A minibinder for a 4Fe-4S ferredoxin-type protein

The target is a 4Fe-4S ferredoxin-type domain-containing protein from Pseudomonadota, possibly just one domain of it. The site is a patchwork of short helices and cysteine-rich loops, offering hydrophobic side chains alongside exposed backbone.

Target sequence: MKYAITDKCVGCHACLLVCPSNAVFADPDNPKQFMIHPRRCTGCEDKFADPQCASICPVEEAIVNESAMAVNPLGSLTGIELRREC

Starting minibinder, 94 residues: SPPPYPNEKYKSPKVIRRIRRRYRKYVKELEKLIKDIKKSKVKNKKDILIIAKRNKLTYRLGYLEFVLANVSSVEEAIKIIERWIKRIKKKLNQ

Folding the sequences together gives this model.
Amino acid sequence: MKYAITDKCVGCHACLLVCPSNAVFADPDNPKQFMIHPRRCTGCEDKFADPQCASICPVEEAIVNESAMAVNPLGSLTGIELRREC
Amino acid sequence: SPPPYPNEKYKSPKVIRRIRRRYRKYVKELEKLIKDIKKSKVKNKKDILIIAKRNKLTYRLGYLEFVLANVSSVEEAIKIIERWIKRIKKKLNQ
């Protein structure tokens, strides 16, 4: 399974450091935005139980799978589901 | 943009050490930020960005803006940042 980075990316570059196949790169026109090279992405299935980029990414909905589903959906990283209604 | 790695597998001990060093640096930076937030006793969550700029954490401002959009208090922001620290530390223990 391959992964992609959405426009929710904030440029922290943690995924660049962790990617085992060197698939992550900065958008040359917007260095705060990172991208995943689809030919280089292995899905981490060779060595890891989970995608390493998603496992370290701090931003919900920034990493998606091939079905465009967020690996870290809303609430999954913050423990807060959308702007707490209290 | 400098690709830091060739396109083959990068399991060399040197690459692994560099990755771990960067993770340790992330932990130290985030922990210092949390310590400074607590010491300053700021009540306005937006003052967190001021502290981060004083700490020269400009590459983390986008992450902090994400955090602030999802919280209503300084206490909630600290908890989210601490969760990211915990995930980073888990990677260091692999």
């Amino acid at each position: 399974m391959k992964y992609a980075i959405t426009d929710k990316c904030v440029g922290c570059h943690a995924c660049l450091l962790v990617c085992p196949s060197n698939a992550v790169f900065a958008d040359p026109d917007n260095p705060k935005q990172f991208m995943i090279h689809p030919r280089r992405c292995t899905g981490c299935e060779d060595k890891f139980a989970d995608p390493q980029c998603a496992s370290i990414c701090p931003v919900e909905e920034a990493i998606v799978n091939e079905s465009a589903m967020a690996v870290n959906p809303l609430g999954s990283l913050t423990g807060i589901e959308l702007r707490r209604e209290c | 943009s400098p690709p830091p790695y060739p396109n083959e597998k990068y399991k060399s001990p040197k690459v692994i050490r560099r990755i771990r060093r960067r993770y340790r640096k992330y932990v130290k930076e985030l922990e210092k930020l949390i310590k400074d937030i607590k010491k300053s006793k700021v009540k306005n969550k937006k003052d967190i960005l001021i502290i981060a700029k004083r700490n020269k954490l400009t590459y983390r401002l986008g992450y902090l803006e994400f955090v602030l959009a999802n919280v209503s208090s300084v206490e909630e922001a600290i908890k989210i940042i601490e969760r990211w620290i915990k995930r980073i530390k888990k990677k260091l223990n692999q």

None of these binders has been made or tested; all structures and binding effects are predictions.

In the starting model, the binder's helix 1 lays Arg22, Tyr23 and Tyr26 against target Ala14, Leu17, Val18 and Ile56. Helices 3 and 4 cover the target's Ser55 to Val59 stretch and its Leu77 and Thr78. Each variant is built on the best design so far, the parent sequence, and compared with it.

The short version for Lys11→Ala: likely far worse binding. In the parent, this lysine in the binder's N-terminal loop lies against target Lys47. Separating like charges might seem helpful, yet the variant cannot be placed reliably on the target. Perhaps the long side chain's packing outweighs the repulsion.

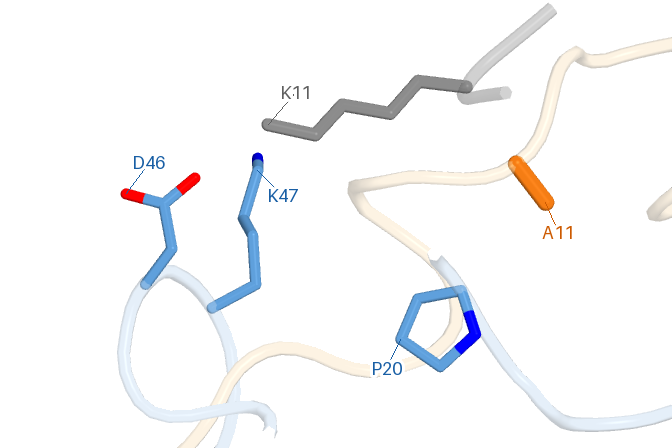
Lys11→Ala is overlaid on the parent's pose near target Pro20, Asp46 and Lys47, with the old side chain gray, the new one orange and target residues blue. In every panel, a dashed line is a polar contact in that particular model; the description keeps to bonds found in a majority of the models.

Following Tyr26→Arg, the complex is predicted to be far less stable. The helix 1 tyrosine hydrogen-bonds to the backbone of target Cys12 and covers target Ala14 and Leu17. Arginine can donate hydrogen bonds too, but no dependable binding mode emerges, suggesting that in this setting a flexible, charged chain cannot replace the ring.

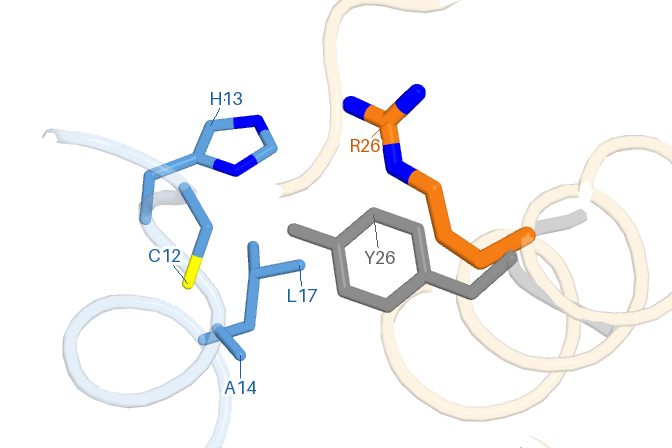
Tyr26→Arg is overlaid on the parent's pose beside target Cys12, His13, Ala14 and Leu17.

For Tyr23→Phe, Glu76→Lys, Arg83→Ser and Arg87→Lys together, the predicted change in binding is a large decrease. Binder Tyr23 rests on target Val18 and Ile56, while binder Glu76 only grazes target Ile80. The two helix 4 arginines hydrogen-bond to the target backbone at Thr78 and Cys57. Losing those bonds could explain why the variant finds no clear position, but the swaps cannot be judged separately.

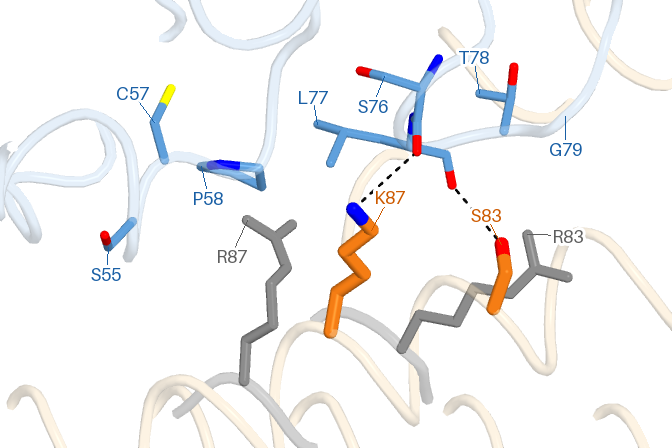
Arg87→Lys and Arg83→Ser are shown with target Ser55, Cys57, Pro58, Leu77 and Thr78.

The binder bearing Tyr26→Asp, Tyr63→Asn, Phe66→Val and Glu76→Arg is expected to stick less well than the parent sequence. Besides the ring at position 26, it gives up helix 3's aromatic cover: Tyr63 on target Pro58, and Phe66 on target Val59 and Thr78. Its placement is uncertain, plausibly because smaller or more polar residues cover these hydrophobic patches poorly.

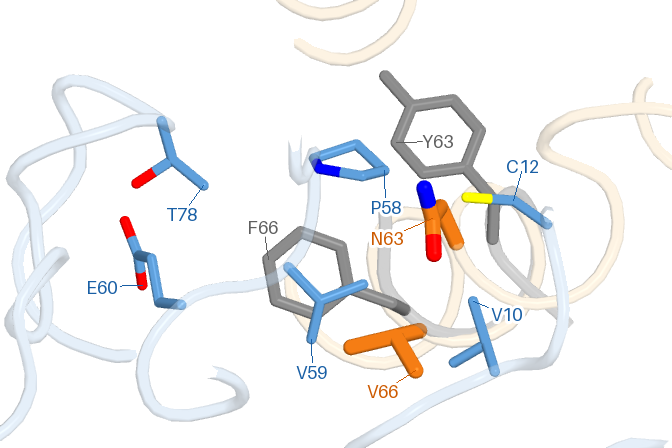
Phe66→Val and Tyr63→Asn are overlaid on the parent's pose near target Val10, Pro58, Val59 and Thr78.

Should Tyr5→Phe, Tyr59→Ala, Gly62→Phe and Lys91→Ile be adopted, the target is predicted to be held far more weakly. In the parent, Tyr59 leans on target His13 and Lys91 hydrogen-bonds to target Gln52 and Ser55, while Tyr5 and Gly62 just brush target Arg40 and Val10, respectively. The variant gives no trustworthy complex. Lost contacts or crowding by the new ring at position 62 could be responsible.

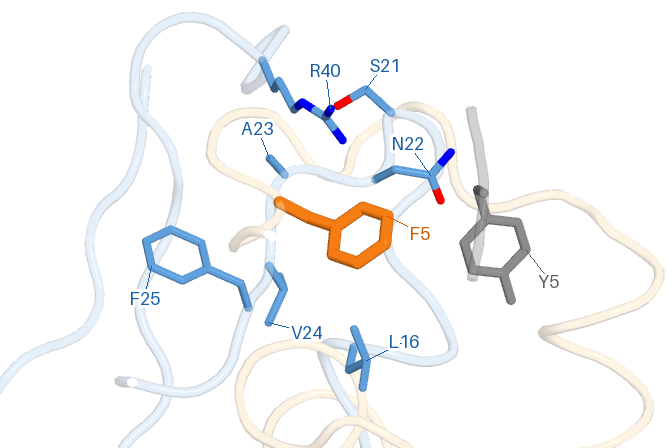
Tyr5→Phe is overlaid on the parent's pose near target Ser21, Asn22, Phe25 and Arg40.

In short, Tyr63→Lys likely binds far worse. This swap isolates the helix 3 ring that sits on target Pro58, and without it the binder has no well-defined placement. Aromatic faces pack well against proline, and lysine presumably offers a poor substitute for that flat surface.

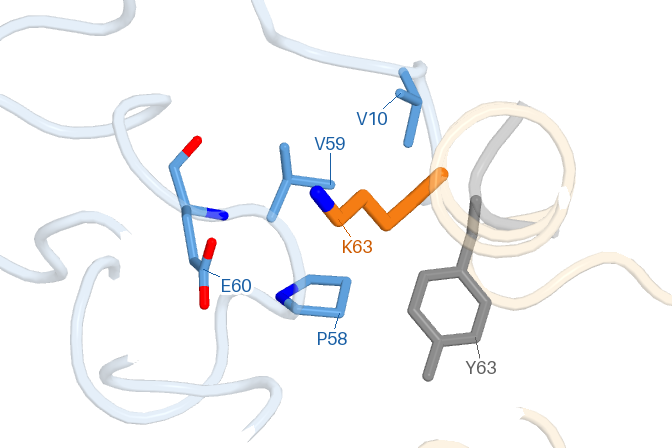
Tyr63→Lys is overlaid on the parent's pose beside target Val10, Pro58, Val59 and Glu60.

After Gln94→Glu, the modelled complex is about equally stable. The binder's C-terminal glutamine only skims target Gln52, and glutamate makes no lasting contact. Elsewhere, binder Lys11 and Tyr59 lose their packing against target Lys47 and His13, at no apparent net cost. The starting design remains the parent.

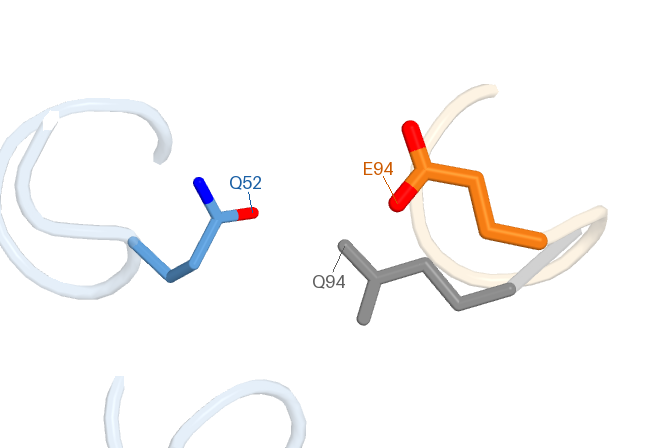
Gln94→Glu is shown near target Gln52, with the parent overlaid on the variant's pose.

For Arg60→Leu, the computed change in binding is an increase. Neither residue at this helix 3 position makes steady contact with the target, and binder Tyr10 even loses its packing on target Pro20, so the contacts do not explain the gain. Leucine may steady the binder's own fold. The swap is carried forward into the parent sequence.

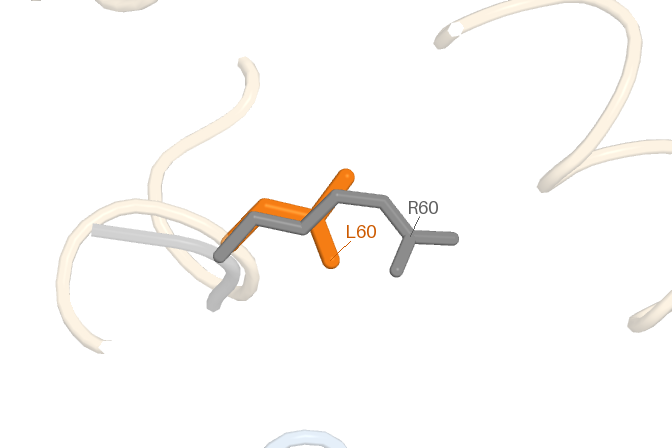
Arg60→Leu is shown with no target residue near enough to draw.

The binder bearing Gln94→Met is predicted to stick less well than this new parent. The terminal glutamine lightly touches target Phe48 and Gln52, whereas methionine settles on neither. Glutamate also lost contact here without a penalty, so the contacts alone do not account for the drop.

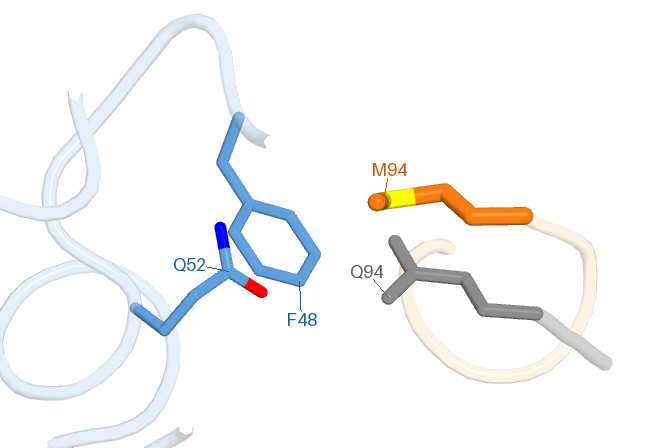
Gln94→Met is shown with target Phe48 and Gln52.

With Glu8→Met, Tyr26→Phe, Lys45→Leu and Lys91→Met adopted, the target is expected to be held more weakly. The binder's backbone at position 8 loses its hydrogen bond to target Asn22. Binder Phe26 meets target Ala14 but lacks the hydroxyl that bonded to target Cys12, and Met91 trades hydrogen bonds with target Gln52 and Ser55 for packing on that serine. Position 45, in helix 2, stays off the interface. The combined loss of polar contacts may be the cost.

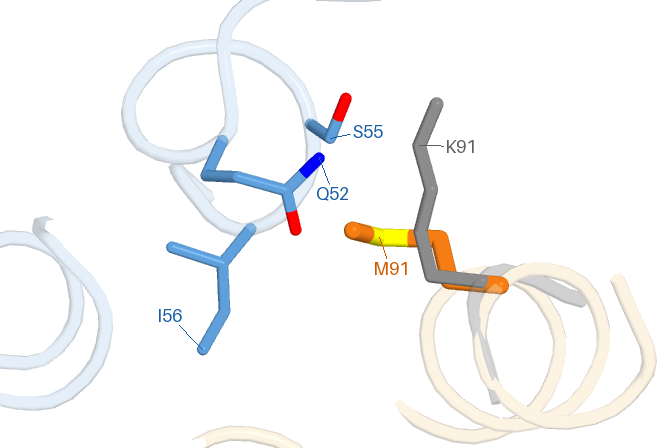
Lys91→Met is shown with target Gln52, Ser55 and Ile56, with the parent overlaid on the variant's pose.

The short version for Ser72→Tyr: likely no real change in binding. Serine, in the loop after helix 3, has no regular partner on the target, while tyrosine reaches target Arg83. This added contact at the rim seems to be worth little, and the swap is not kept.

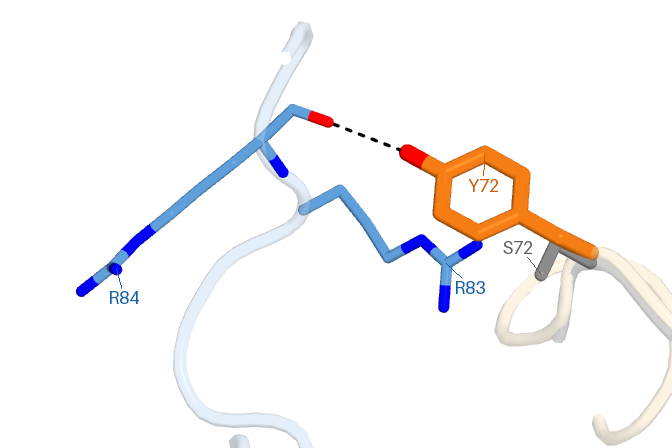
Ser72→Tyr is shown with target Arg83 and Arg84.

Following Ile51→Ala, the complex is computed to be about as stable as before. This helix 2 position is away from the target with either residue. Binder Tyr23 picks up a contact with target Ala14, to no evident benefit, and the parent sequence stands.

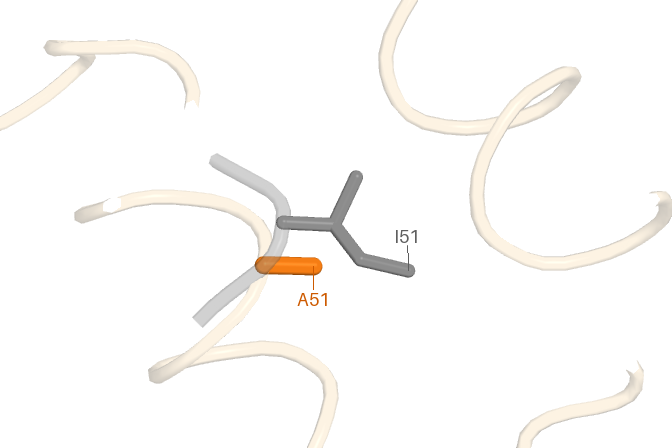
Ile51→Ala is shown with no target residue within drawing range.

For Tyr5→Gln, Lys11→Ile, Arg22→Leu and Lys45→Leu, predicted binding falls steeply. In the current parent, Tyr5 nestles against target Phe25, His37 and Arg40, and Lys11 hydrogen-bonds to target Asn22 and the backbone of target Cys19. In the variant, Gln5 lets go, Ile11 rests on target Pro20 instead, and the binder shifts. Its Leu22 keeps the contact with target Leu17, and its Leu45 makes none. That points toward the N-terminal loop, though no swap is isolated.

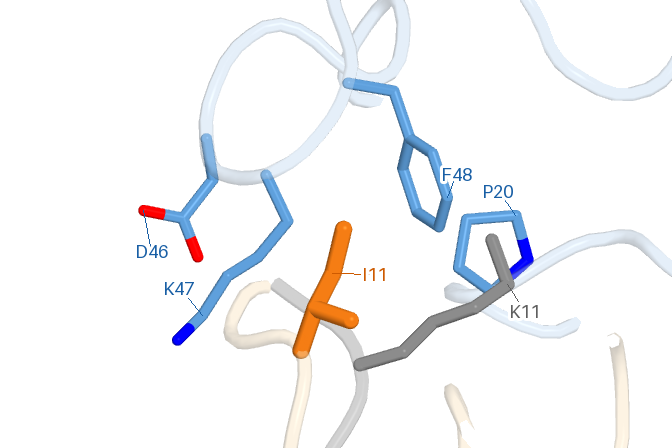
Lys11→Ile is shown with target Pro20, Asp46, Lys47 and Phe48, with the parent overlaid on the variant's pose.

The binder carrying Tyr5→Phe, Pro6→Phe, Trp84→Asn and Arg87→Lys is expected to stick far worse than the parent sequence. Trp84 in helix 4 spans target Cys12 and Pro58 and hydrogen-bonds to the backbone of target Ile56, a double role that asparagine is probably too small to fill. Also at risk are binder Arg87's bond to target Cys57 and the bond from binder Pro6's backbone to target Arg40. With no reliable model of this complex, the blame cannot be divided.

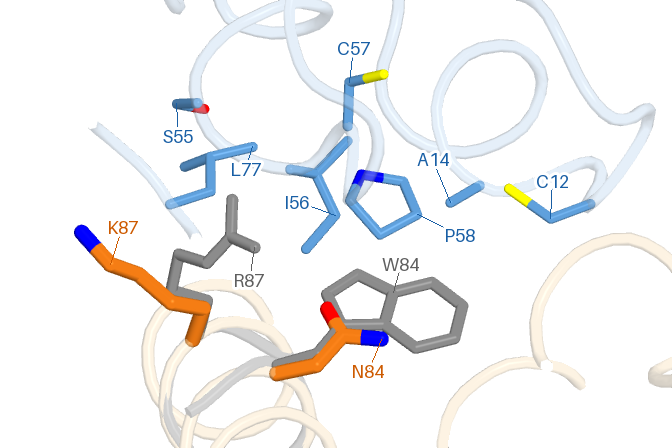
Arg87→Lys and Trp84→Asn are overlaid on the parent's pose near target Cys12, Ile56, Cys57, Pro58 and Leu77.

Should Tyr26→Trp be adopted, the target is predicted to be held about equally tightly. The hydrogen bond to the backbone of target Cys12 gives way to packing against target Ala14 and Leu17. The larger ring's hydrophobic contact may offset the lost bond. The parent keeps its tyrosine.

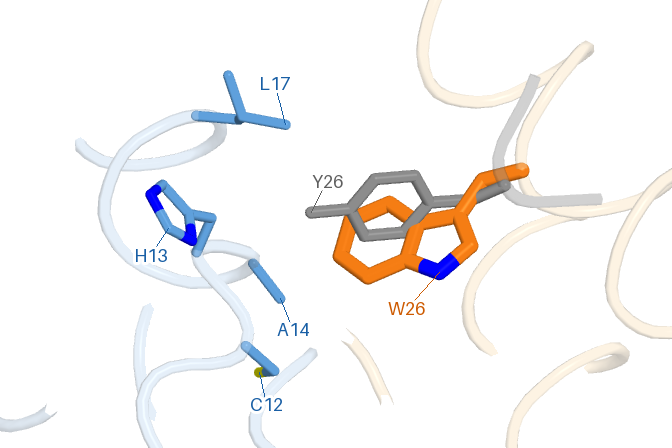
Tyr26→Trp is shown with target Cys12, His13, Ala14 and Leu17.

In brief, Glu8→Ala, Tyr26→Phe, Tyr59→Gln and Lys91→Ile together likely mean worse binding. Binder Ala8 lies on target Pro20, Phe26 scarcely reaches target Ala14, and Ile91 sits against target Ser55 and Ile56. Position 59 stays in marginal contact. The parent's hydrogen bonds from positions 8, 26 and 91 are again gone, and the nonpolar replacements apparently fail to compensate.

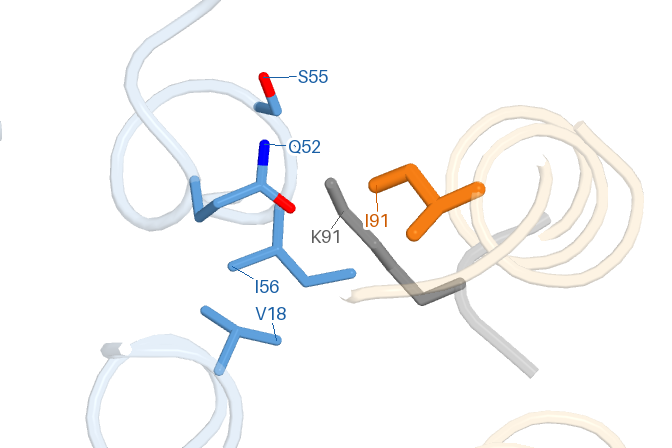
Lys91→Ile is shown with target Val18, Gln52, Ser55 and Ile56.

Following Lys25→Ile, Tyr26→Arg, Phe66→Leu and Lys91→Gln, the complex is predicted to be far more stable. The binder shifts on the target. Where Phe66 lay on target Val59 and Thr78, Leu66 keeps the valine and reaches target Leu82, Arg83 and Arg84. Binder Arg26 preserves the bond to the backbone of target Cys12 and lies against target Ala14. Binder Gln91 rests on target Ser55 without lysine's hydrogen bonds, and binder Ile25 makes no steady contact. Along helix 1, Val15 and Ile19 now meet target Pro20, and Arg22 bonds to the backbone of target Leu17.

Tyr26→Arg alone was predicted to be very damaging in the starting design, so its effect evidently depends on the surrounding sequence. The gain plausibly comes from the new seating as a whole, and no single swap can claim it. All four pass into the parent sequence.

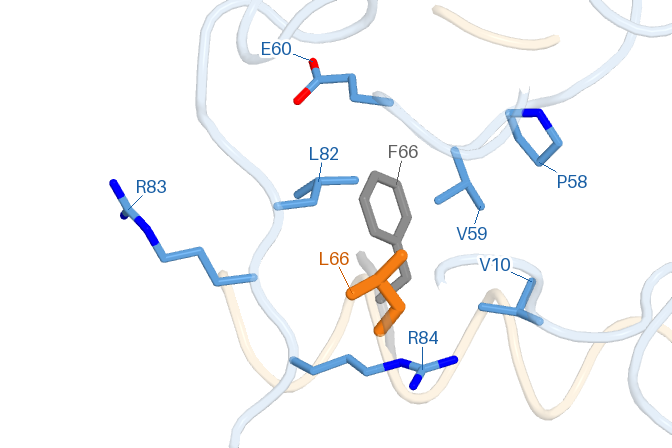
Phe66→Leu is shown with target Pro58, Val59, Leu82, Arg83 and Arg84.

For Arg87→Met, the computed change in binding is essentially none. In the new parent, this helix 4 arginine hydrogen-bonds to the target backbone at Ala54, Ser55 and Cys57 and leans on target Leu77. Methionine forfeits those bonds but keeps the leucine contact and adds target Ile56, so hydrophobic packing seems to compensate. The arginine stays.

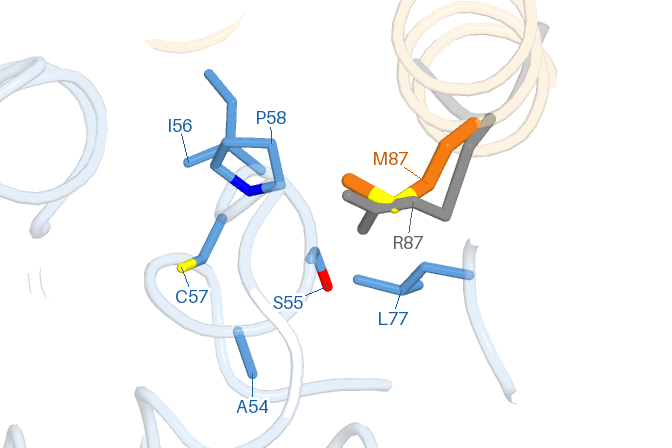
Arg87→Met is shown with target Ala54, Ser55, Ile56, Cys57 and Leu77.

The binder bearing Ile16→Leu, Tyr23→Phe, Leu68→Lys and Arg87→Lys is predicted to stick far worse than the parent sequence. Position 16 loses its contact with target Lys47, and Phe23 stays on target Val18 and Ile56 but cannot hydrogen-bond to target Gln52. Binder Lys11 loses its packing on target Asp46 and Lys47 and its salt bridge to the aspartate, although binder Glu8 regains its backbone bond to target Asn22. Position 68 remains off the interface. Binder Lys87 makes the same contacts as the tolerated methionine, so losing arginine's hydrogen bonds is unlikely to be the whole explanation.

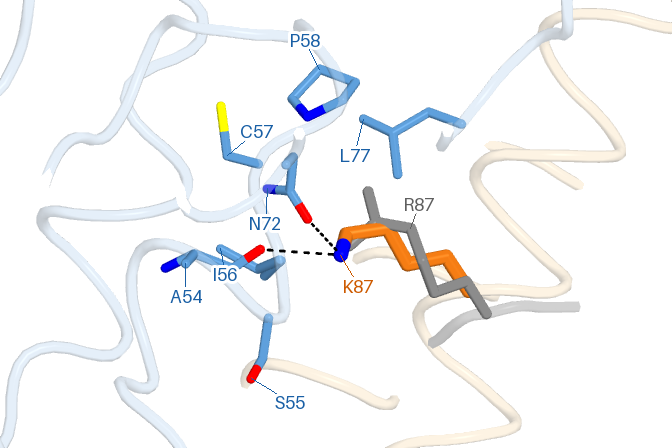
Arg87→Lys is shown with target Ala54, Ser55, Ile56, Cys57 and Leu77.

The best design overall carries Lys25→Ile, Tyr26→Arg, Arg60→Leu, Phe66→Leu and Lys91→Gln. It is predicted to bind far better than the starting design, with a confidently modelled interface.

Final sequence: SPPPYPNEKYKSPKVIRRIRRRYRIRVKELEKLIKDIKKSKVKNKKDILIIAKRNKLTYLLGYLELVLANVSSVEEAIKIIERWIKRIKKQLNQ

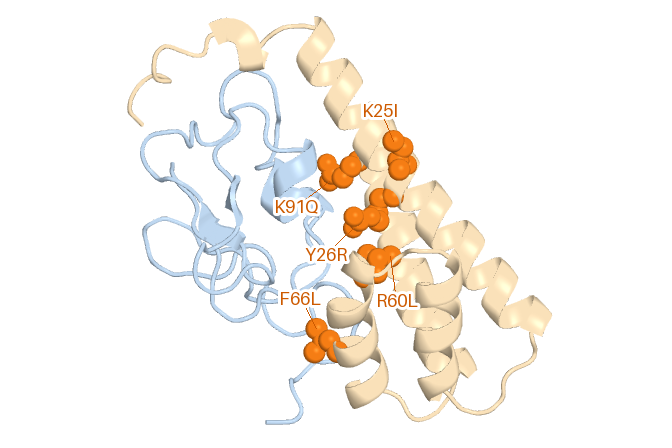
The whole final complex is shown with the target pale blue, the binder pale orange and the side chains that differ from the start as orange spheres.

The predictions favor a binder that covers the target's hydrophobic patches while hydrogen-bonding to the backbone beside them. At the center, they favor aromatics: Tyr63 on target Pro58, Trp84 across target Cys12 and Pro58, and Tyr23 on target Val18 and Ile56, though only Tyr63 was swapped alone. Around these, the best design uses aliphatic side chains, with Val15 and Ile19 on target Pro20, Leu66 and Ile80 on target Leu82, and Ile88 on target Ile56. Binder arginines 22, 26, 83 and 87 supply bonds to the target backbone, and binder Lys11 pairs with target Asp46. Position 87 also accepts methionine. Position 26 takes tyrosine or tryptophan in the earlier seating and arginine in the later one. Away from the interface, leucine is favored over arginine at position 60.

The predictions argue against trimming Lys11 to alanine, replacing Tyr63 with lysine, or stripping several rings or hydrogen-bonding groups at once. Lysine at 87 appears only in variants predicted to bind far worse, but always alongside other swaps, so it remains just a suspect. Swaps at the binder's C-terminus and the extra rim contact from position 72 bring no predicted gain.